# Designing a minibinder for DNA-deoxyinosine glycosylase

Our target is the DNA-deoxyinosine glycosylase of Dolosicoccus paucivorans.

Here is its sequence: MERTVIHEFEPIYNKDSRILILGSFPSVVSRESNFYYSHPRNRFWPLMARLLESSPVETVEDKKELLLSHGIALYDACIKAQIVGSMDKDLKVEQLADLEPILQTGHIQKIFCNGQKAYDLTTKQLDQAAIKLPSTSPANARYRMDDLVKEWQQILAYL

And here is the starting minibinder: YRELARQLFDYYAADPRITNIKIYVFKLNGRYFFDVYYLKDGERMAATWYERDGEPVLAESSDD

The predicted pose of the binder on its target:
């Protein structure tokens, strides 16, 4: 049976944002927890802390502050999708995110996509080049933390 | 949740290319989630499943 799922939390950005990181659509765990990359085994938050030389961040407030104080905006490319068939992973995009508020408010110099699906969705809607990064999802099991650091450290050149 | 974990184990174990199956279970908002890690032809793979109405639902997989 088909079900509609909605991205219900706000983008993270401010006037000082210099890069934008885009996922594709929040996982079922993130939607249940109502915040970005909330799966216990998702590497996004430990990766950000490591790249930005921060102590671990645990609360929603600390996670937002880590990104905003370092010029990092965060959102997803898709905000409304339909689950098709019996598999939750088979999402049909119904509505793409409106990125203009982020692009108009900050000084976004580069867009990075967390994974292939985010990259595909983003390049369909934007003219500017985006950079694909290996997914921080636990499903991307071939990439260990050190492998992710090697690829994700390029974001630091724009901060 | 033990029955679904057994179902998932058997599902992956049925593929002769798959070895080293590990399943981690956690609960969020009254729902069970299953993180499955395995090797397929020696390559590290992972999937996340959850329970809905007594059935396993695949949320995310390396093997797309």
């Amino acid at each position: 049976m088909e079900r509609t799922v909605i991205h219900e939390f706000e983008p993270i950005y401010n006037k000082d944002s210099r890069i934008l990181i885009l996922g594709s659509f929040p996982s079922v765990v993130s939607r249940e927890s109502n915040f970005y990359y909330s799966h216990p085994r998702n590497r996004f938050w430990p990766l950000m802390a490591r790249l930005l030389e921060s102590s671990p961040v645990e609360t929603v407030e600390d996670k937002k502050e880590l990104l905003l104080s370092h010029g990092i905006a965060l959102y997803d490319a898709c905000i409304k999708a339909q689950i098709v068939g019996s598999m939750d992973k088979d999402l049909k995009v119904e509505q793409l995110a409106d990125l203009e508020p982020i692009l108009q408010t900050g000084h976004i110099q580069k867009i990075f996509c967390n994974g292939q699906k985010a990259y595909d969705l983003t390049t369909k809607q934007l003219d500017q080049a985006a950079i694909k990064l290996p997914s921080t999802s636990p499903a991307n099991a071939r990439y260990r933390m050190d492998d992710l650091v090697k690829e994700w450290q390029q974001i630091l050149a724009y901060l | 949740y033990r029955e679904l974990a057994r179902q998932l184990f058997d599902y992956y174990a049925a593929d002769p290319r798959i070895t080293n199956i590990k399943i981690y279970v956690f609960k969020l908002n009254g729902r069970y989630f299953f993180d499955v890690y395995y090797l397929k032809d020696g390559e590290r793979m992972a999937a996340t499943w959850y329970e809905r109405d007594g059935e396993p639902v695949l949320a995310e997989s390396s093997d797309d």

Every structure and binding outcome you will meet is computed, and none is measured.

## F to M at position 33, V to L at 57, L to K at 58, D to E at 64

We begin with four substitutions. On the binder's second strand, F33 rests against target V28 and V29. On its fourth, V57 and L58 cover the target's M87 to K89 loop, while binder loop residue D64 pairs with target K89.

This mutant is predicted to impair binding severely. No reliable complex emerges, so lost hydrophobic packing is only a suspicion, and we keep the starting design.

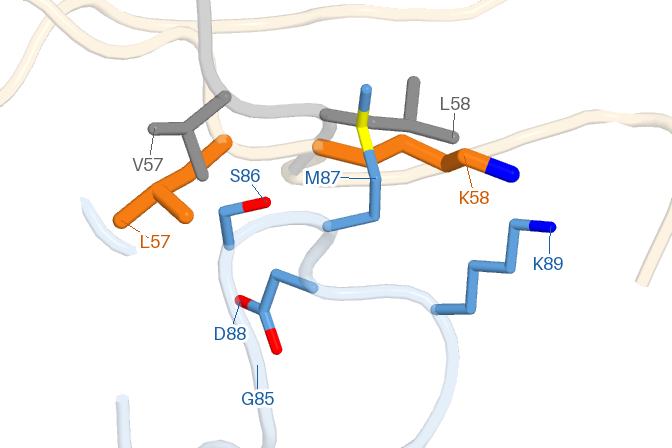
L to K at 58 and V to L at 57 near target M87, D88 and K89, with old side chains gray, new ones orange and target residues blue. Each close-up shows one of several predicted models, with close polar atoms joined by dashes; the text counts only contacts that most of the models share.

## F to M at position 26, E to L at 60

Binder F26, on the first strand, nestles against target V29, H39 and P40. Binder E60, on the fourth, hydrogen-bonds to target S137 and touches A139.

Replacing both is predicted to impair binding. Again we have no trustworthy pose; losing either the ring or the hydrogen bond could matter.

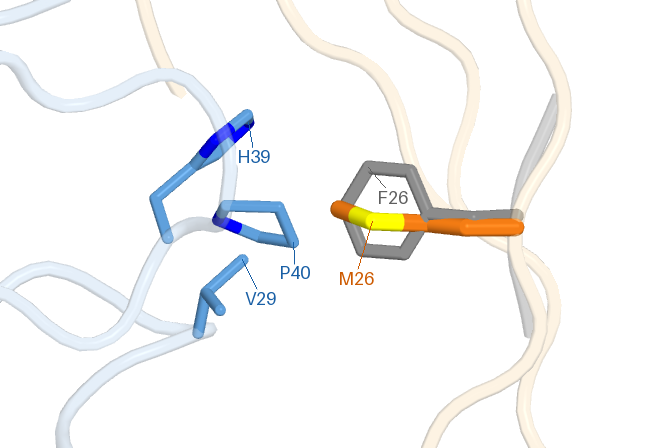
F to M at 26, beside target V29, H39 and P40.

## F to M at position 26, Y to H at 37

Now the same methionine accompanies a substitution at second-strand Y37, which leans on target R41.

We again get a prediction of impaired binding, without a dependable pose. The shared substitution suggests that a flexible methionine stands in poorly for the ring, though neither mutant isolates it.

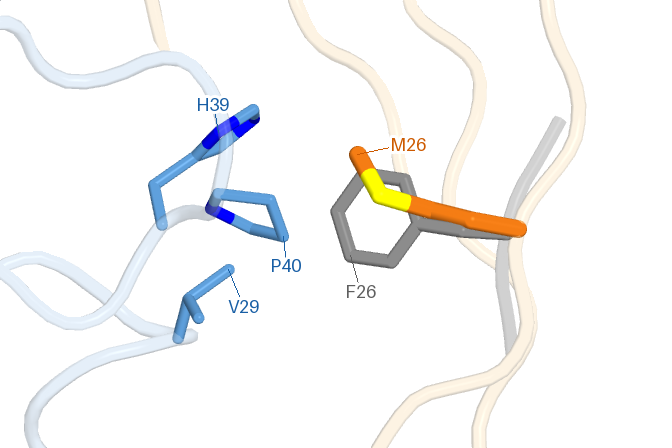
F to M at 26, with target V29, H39 and P40.

## E to D at position 60, S to N at 62

Suppose we shorten the acid that bonds to target S137, and enlarge the loop serine that bonds to the backbone of target A139.

Predicted binding is essentially unchanged, so the starting design stays. Binder D60 loses the S137 bond, and several contacts with target K89 disappear. Binder N62 keeps the backbone bond and adds packing on A139, which may compensate.

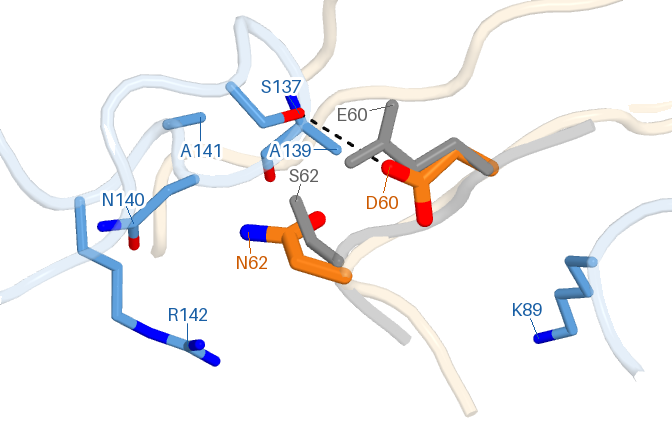
E to D at 60 and S to N at 62, near target S137 and A139.

## A to E at position 59, E to R at 60

On the fourth strand, binder A59 only grazes target V28, D88 and K89, while its neighbour E60 engages target S137 and A139.

The pair is predicted to improve binding, and this becomes the best design so far. Binder E59 lies against target S27, V28 and D88, and hydrogen-bonds to the backbones of V28 and K89. Binder R60 reaches target S27 and the backbone of target F25. These gains plausibly outweigh placing an acid near D88.

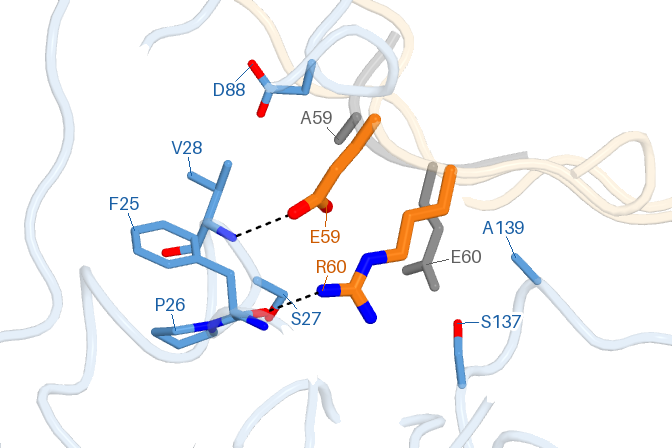
A to E at 59 and E to R at 60, near target F25, S27, V28 and D88.

## L to R at position 28, S to F at 61

The binder's first-strand L28 sits against V29 and E32 in a target helix. Its fourth-strand S61 just brushes target A139.

Here the substitutions are predicted to impair binding sharply, leaving no credible pose. You might expect arginine to suit E32, but it may sacrifice nonpolar packing, or the phenylalanine may lack room.

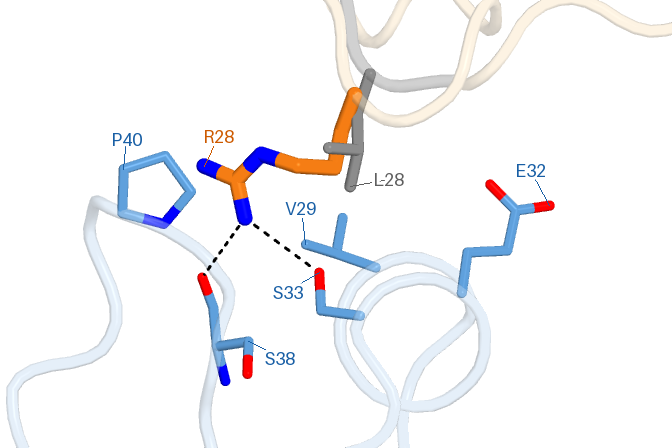
L to R at 28, beside target V29 and E32.

## E to H at position 59, S to T at 61

We return to binder E59, set among target S27, V28 and D88, and to S61, at the edge of target A139.

This mutant is predicted to impair binding greatly. Yet H59 retains the glutamate's packing and bonds, and even adds a hydrogen bond to D88. Binder S62 loses its bond to A139, but the contacts hardly explain so large an effect.

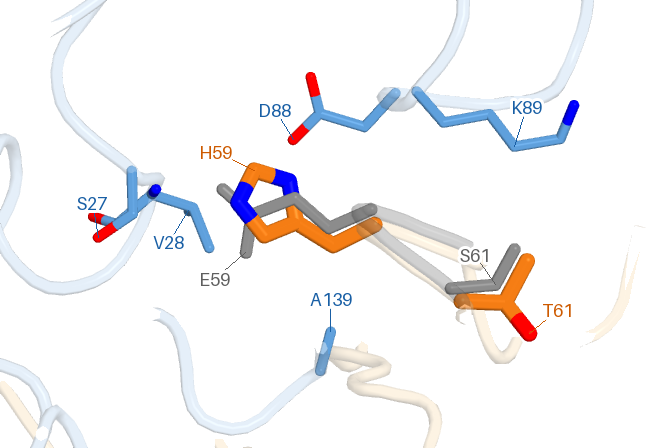
E to H at 59 and S to T at 61, near target V28, D88 and A139.

## Y to L at position 24, A to G at 46

Two binder residues shrink here: first-strand Y24, which touches target R41, and third-strand A46, which touches target A139.

Together the substitutions are predicted to improve binding, and we carry both forward. Binder L24 still meets R41, while G46 makes little contact. Notice that binder Y37 now reaches target A141 and bonds to the backbone of P138. Perhaps less bulk lets the sheet settle against that target loop.

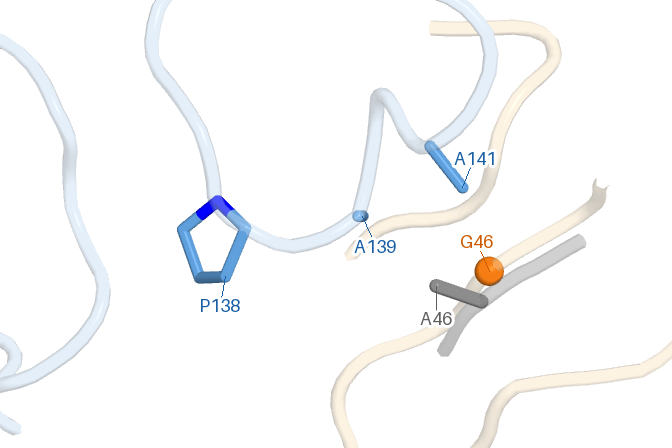
A to G at 46, beside target P138, A139 and A141.

## L to Q at position 4, T to N at 48, P to V at 56, R to E at 60

In the binder, neither helical L4 nor fourth-strand P56 consistently touches the target. Third-strand T48 rests on target P138, and R60 bonds to the backbone of target F25.

The prediction is improved binding, so all four enter the best design so far. Q4 and V56 stay off the interface, N48 skims it, and the restored E60 regains target S137 and A139. Arginine at 60 is evidently dispensable. Valine may also suit a strand better than proline does, but we cannot assign the credit.

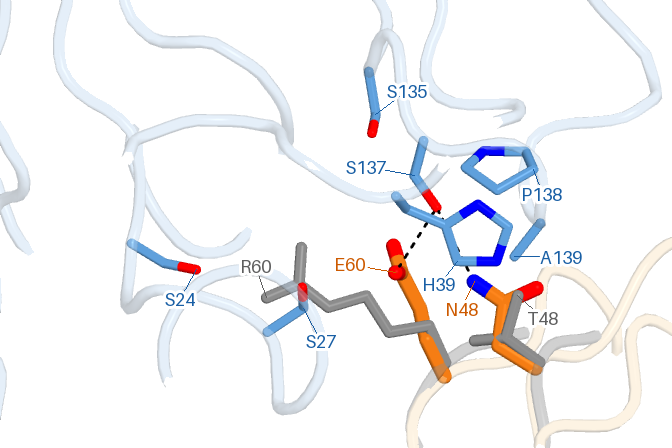
R to E at 60 and T to N at 48, near target S137, P138 and A139.

## Y to T at position 37, R to K at 52

Binder Y37 now lies on target A141, while third-strand R52 presses against the similarly charged target R3.

These substitutions are predicted to impair binding. K52 preserves both the contact and the like charge, whereas T37 loses A141 and scarcely reaches target R41. That makes the missing ring the likelier cause.

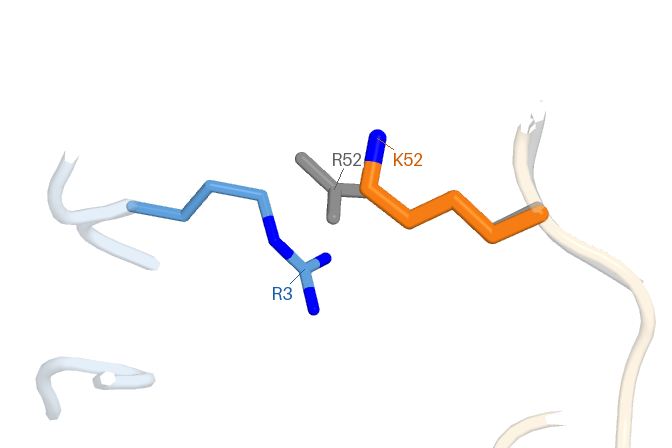
R to K at 52, beside target R3.

## F to Y at position 33, D to E at 35

Both sites are on the binder's second strand. F33 covers target V28 and V29, and D35 makes a hydrogen bond to target H39 and a salt bridge to R41.

The mutant is predicted to impair binding. Y33 gains a bond to target E32, and E35 keeps the salt bridge but loses the H39 bond. Binder L24 and Y37 lose their packing too, suggesting that even conservative substitutions can disturb this fit.

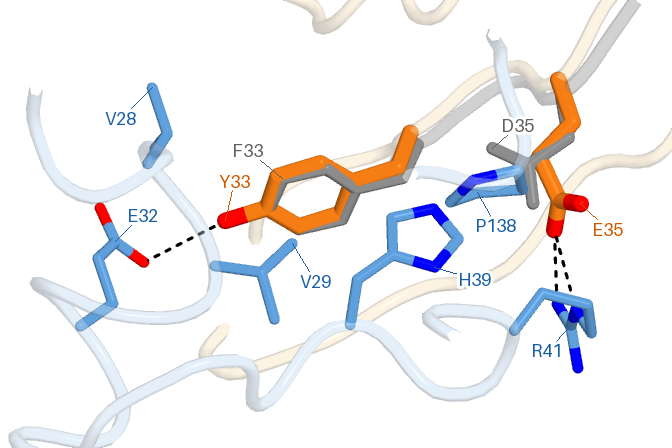
F to Y at 33 and D to E at 35, near target V28, V29, E32, H39 and R41.

## R to Q at position 44, N to W at 48, V to N at 57, E to W at 60

The binder's third-strand R44 contacts target A141 and R144, and N48 skims target S137 to A139. Binder V57 touches target M87, and E60 bonds to target S137.

We see a large predicted impairment, with no convincing complex. Two tryptophans may crowd the target loop, although the other substitutions could contribute.

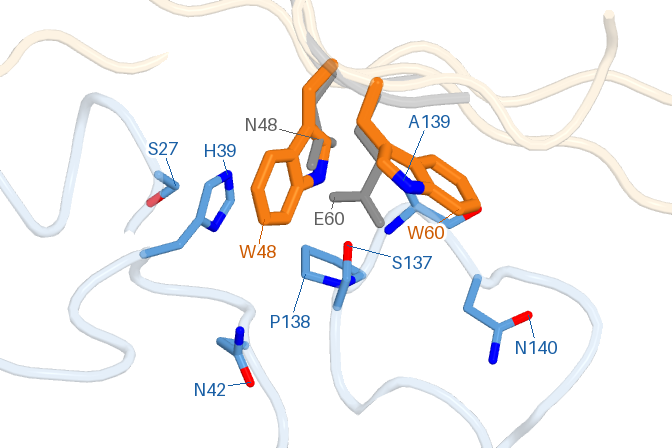
N to W at 48 and E to W at 60, near target S137, P138 and A139.

## M to V at position 45, E to K at 59

Binder M45, on the third strand, lightly touches target A141 and R142. Binder E59 bonds to the backbone of target V28, close to the acidic D88. What does reversing its charge do?

The pair is predicted to impair binding heavily. The binder shifts, K59 retains only target S27, and binder Y50 lets go of D88. The glutamate's fit apparently matters more than simple charge matching.

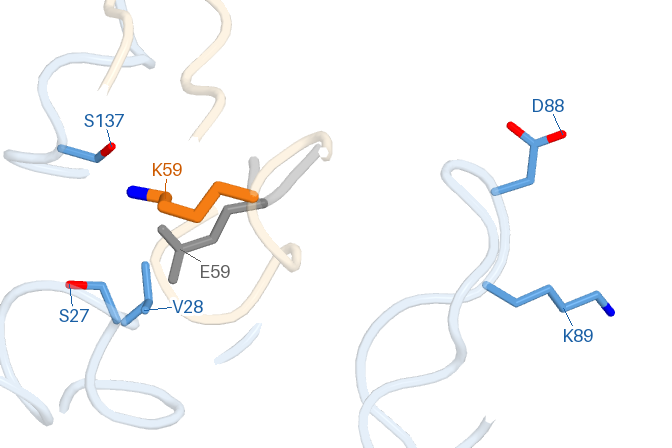
E to K at 59, near target S27, V28 and D88.

## F to L at position 26, R to Y at 31, L to Y at 58, S to T at 62

Binder F26 covers target V29, H39 and P40, and second-strand R31 forms a salt bridge with target E32. Binder L58 lies along target M87 to K89, while S62 bonds to target A139 and R142.

This combination is predicted to impair binding. L26 keeps its partners and T62 adds bonds, but Y31 cannot form the salt bridge, and Y58 moves its backbone bond from target D88 to S86. Either disruption could outweigh the gains.

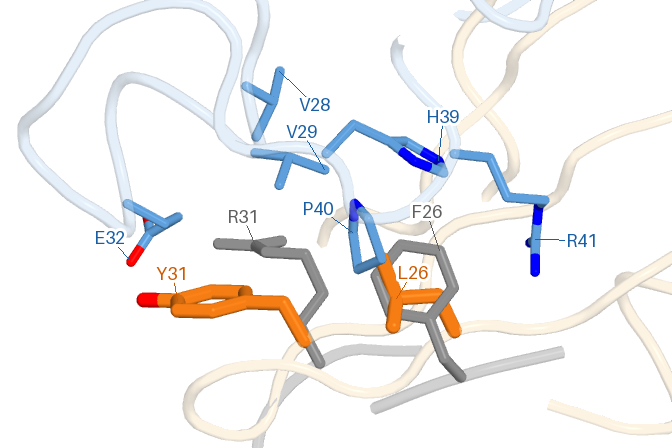
F to L at 26 and R to Y at 31, near target V29, E32, H39 and P40.

## N to Q at position 29, Y to R at 37

In the best design so far, loop residue N29 hardly reaches target E32, and Y37 rests on target A141.

Predicted binding is strongly impaired. Although Q29 now bonds to the backbone of E32, R37 leaves A141 and sits near target R41. Repulsion between the arginines probably adds to the cost of losing the ring.

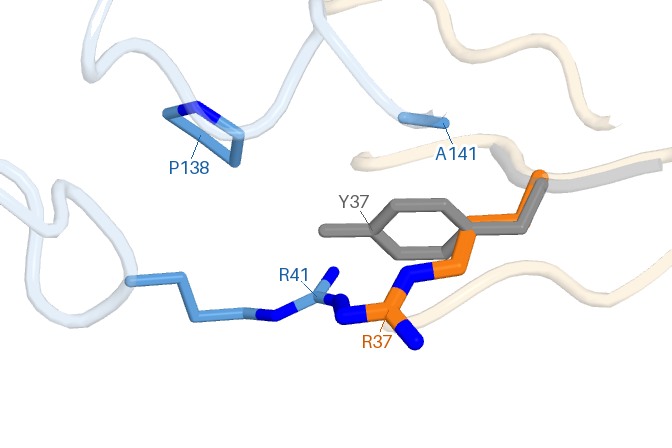
Y to R at 37, near target R41, P138 and A141.

## Y to Q at position 37, E to F at 43, V to L at 57, L to Q at 58

Along with Y37, we replace third-strand E43, the salt-bridge partner of target R142, and V57 and L58, which share target M87.

The four are predicted to impair binding severely. Q37 loses target A141, F43 finds no lasting partner, and L57 moves to target S86. Q58 gains bonds to target K89, seemingly too little to repay those losses.

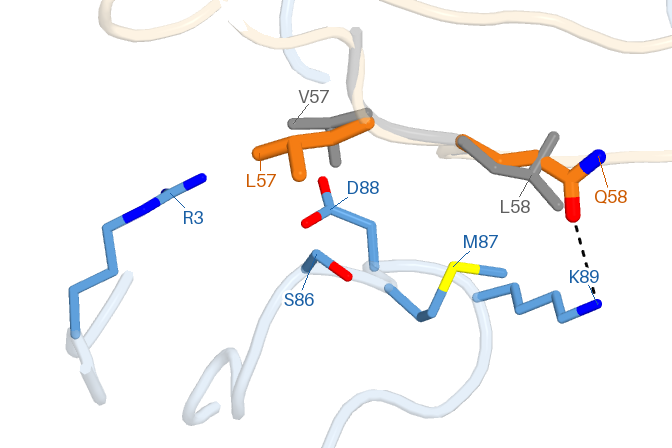
L to Q at 58 and V to L at 57, near target S86, M87 and K89.

## F to I at position 26, L to M at 58, E to P at 59, S to G at 62

Recall that binder F26 sits by target P40, L58 and E59 pair backbones with target D88 and K89, and S62 bonds to target A139.

A major impairment of binding is predicted. The binder moves, taking I26 to target R41 and M58 to target S86 and D88, while P59 and G62 disengage. Proline lacks a backbone amide hydrogen and may upset the pairing along this strand.

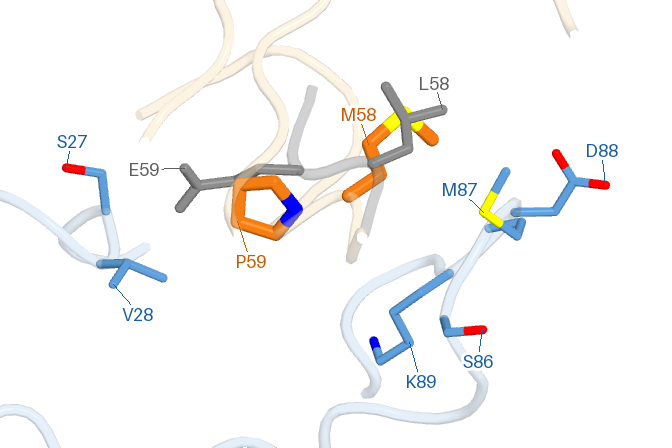
L to M at 58 and E to P at 59, near target S86, D88 and K89.

## R to P at position 31, E to A at 59

Here we replace binder R31, the partner of target E32, and E59, which contacts target S27, V28, D88 and K89.

This mutant is predicted to impair binding. P31 has no stable contact, A59 only brushes D88 and K89, and binder L28 loses target V29. Lost polar interactions and a proline-distorted strand are both plausible causes.

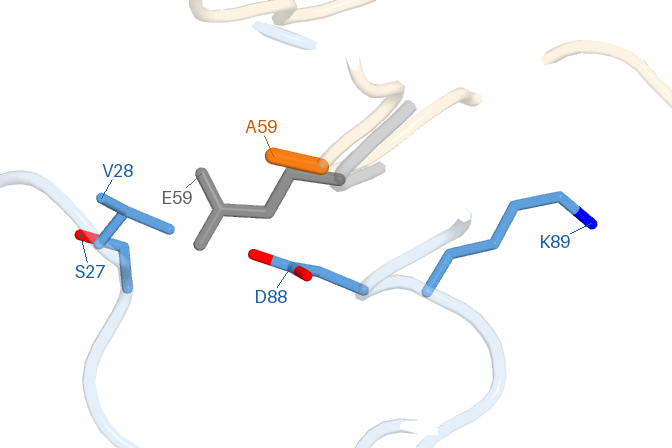
E to A at 59, near target S27, V28, D88 and K89.

## What this target wants from a binder

The best design overall is the ninth mutant: YREQARQLFDYYAADPRITNIKILVFKLNGRYFFDVYYLKDGERMGANWYERDGEVVLEESSDD

It carries L to Q at position 4, Y to L at 24, A to G at 46, T to N at 48, P to V at 56 and A to E at 59. Together these are predicted to improve binding greatly over the start, with a confidently modelled interface.

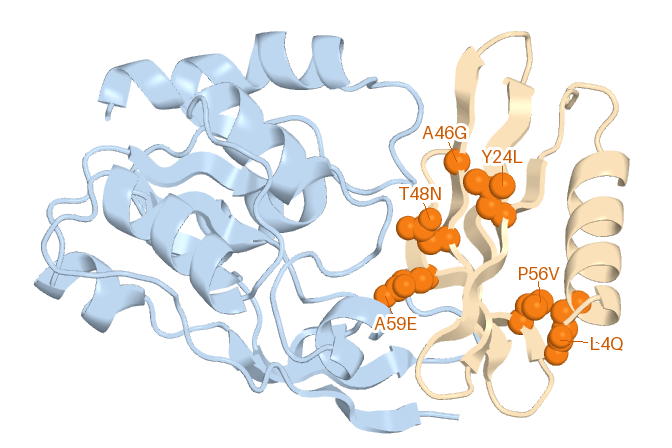
The whole final complex, with the target pale blue, the binder pale orange and side chains that differ from the start as orange spheres.

So what should you take away, given that substitutions always come in groups here? The predictions favor hydrophobic binder residues around target V28, V29 and P40, namely F26, L28 and F33, with V57 and L58 on target M87. They favor complementary charges alongside: binder R31, D35 and E43 facing target E32, R41 and R142 respectively.

They also favor glutamate at 59, reaching the backbone of target V28 despite nearby D88, and tyrosine at 37, against target A141. The preferred design keeps binder Y50 bonded to target D88, and lines the target's S137 to R144 loop with polar R44, E60 and S62 and a tiny G46.

The predictions disfavor mutants that remove the ring at 26 or 37, put positive charge at 37 or 59, add large aromatics at 48, 60 or 61, or introduce proline where a strand meets the target.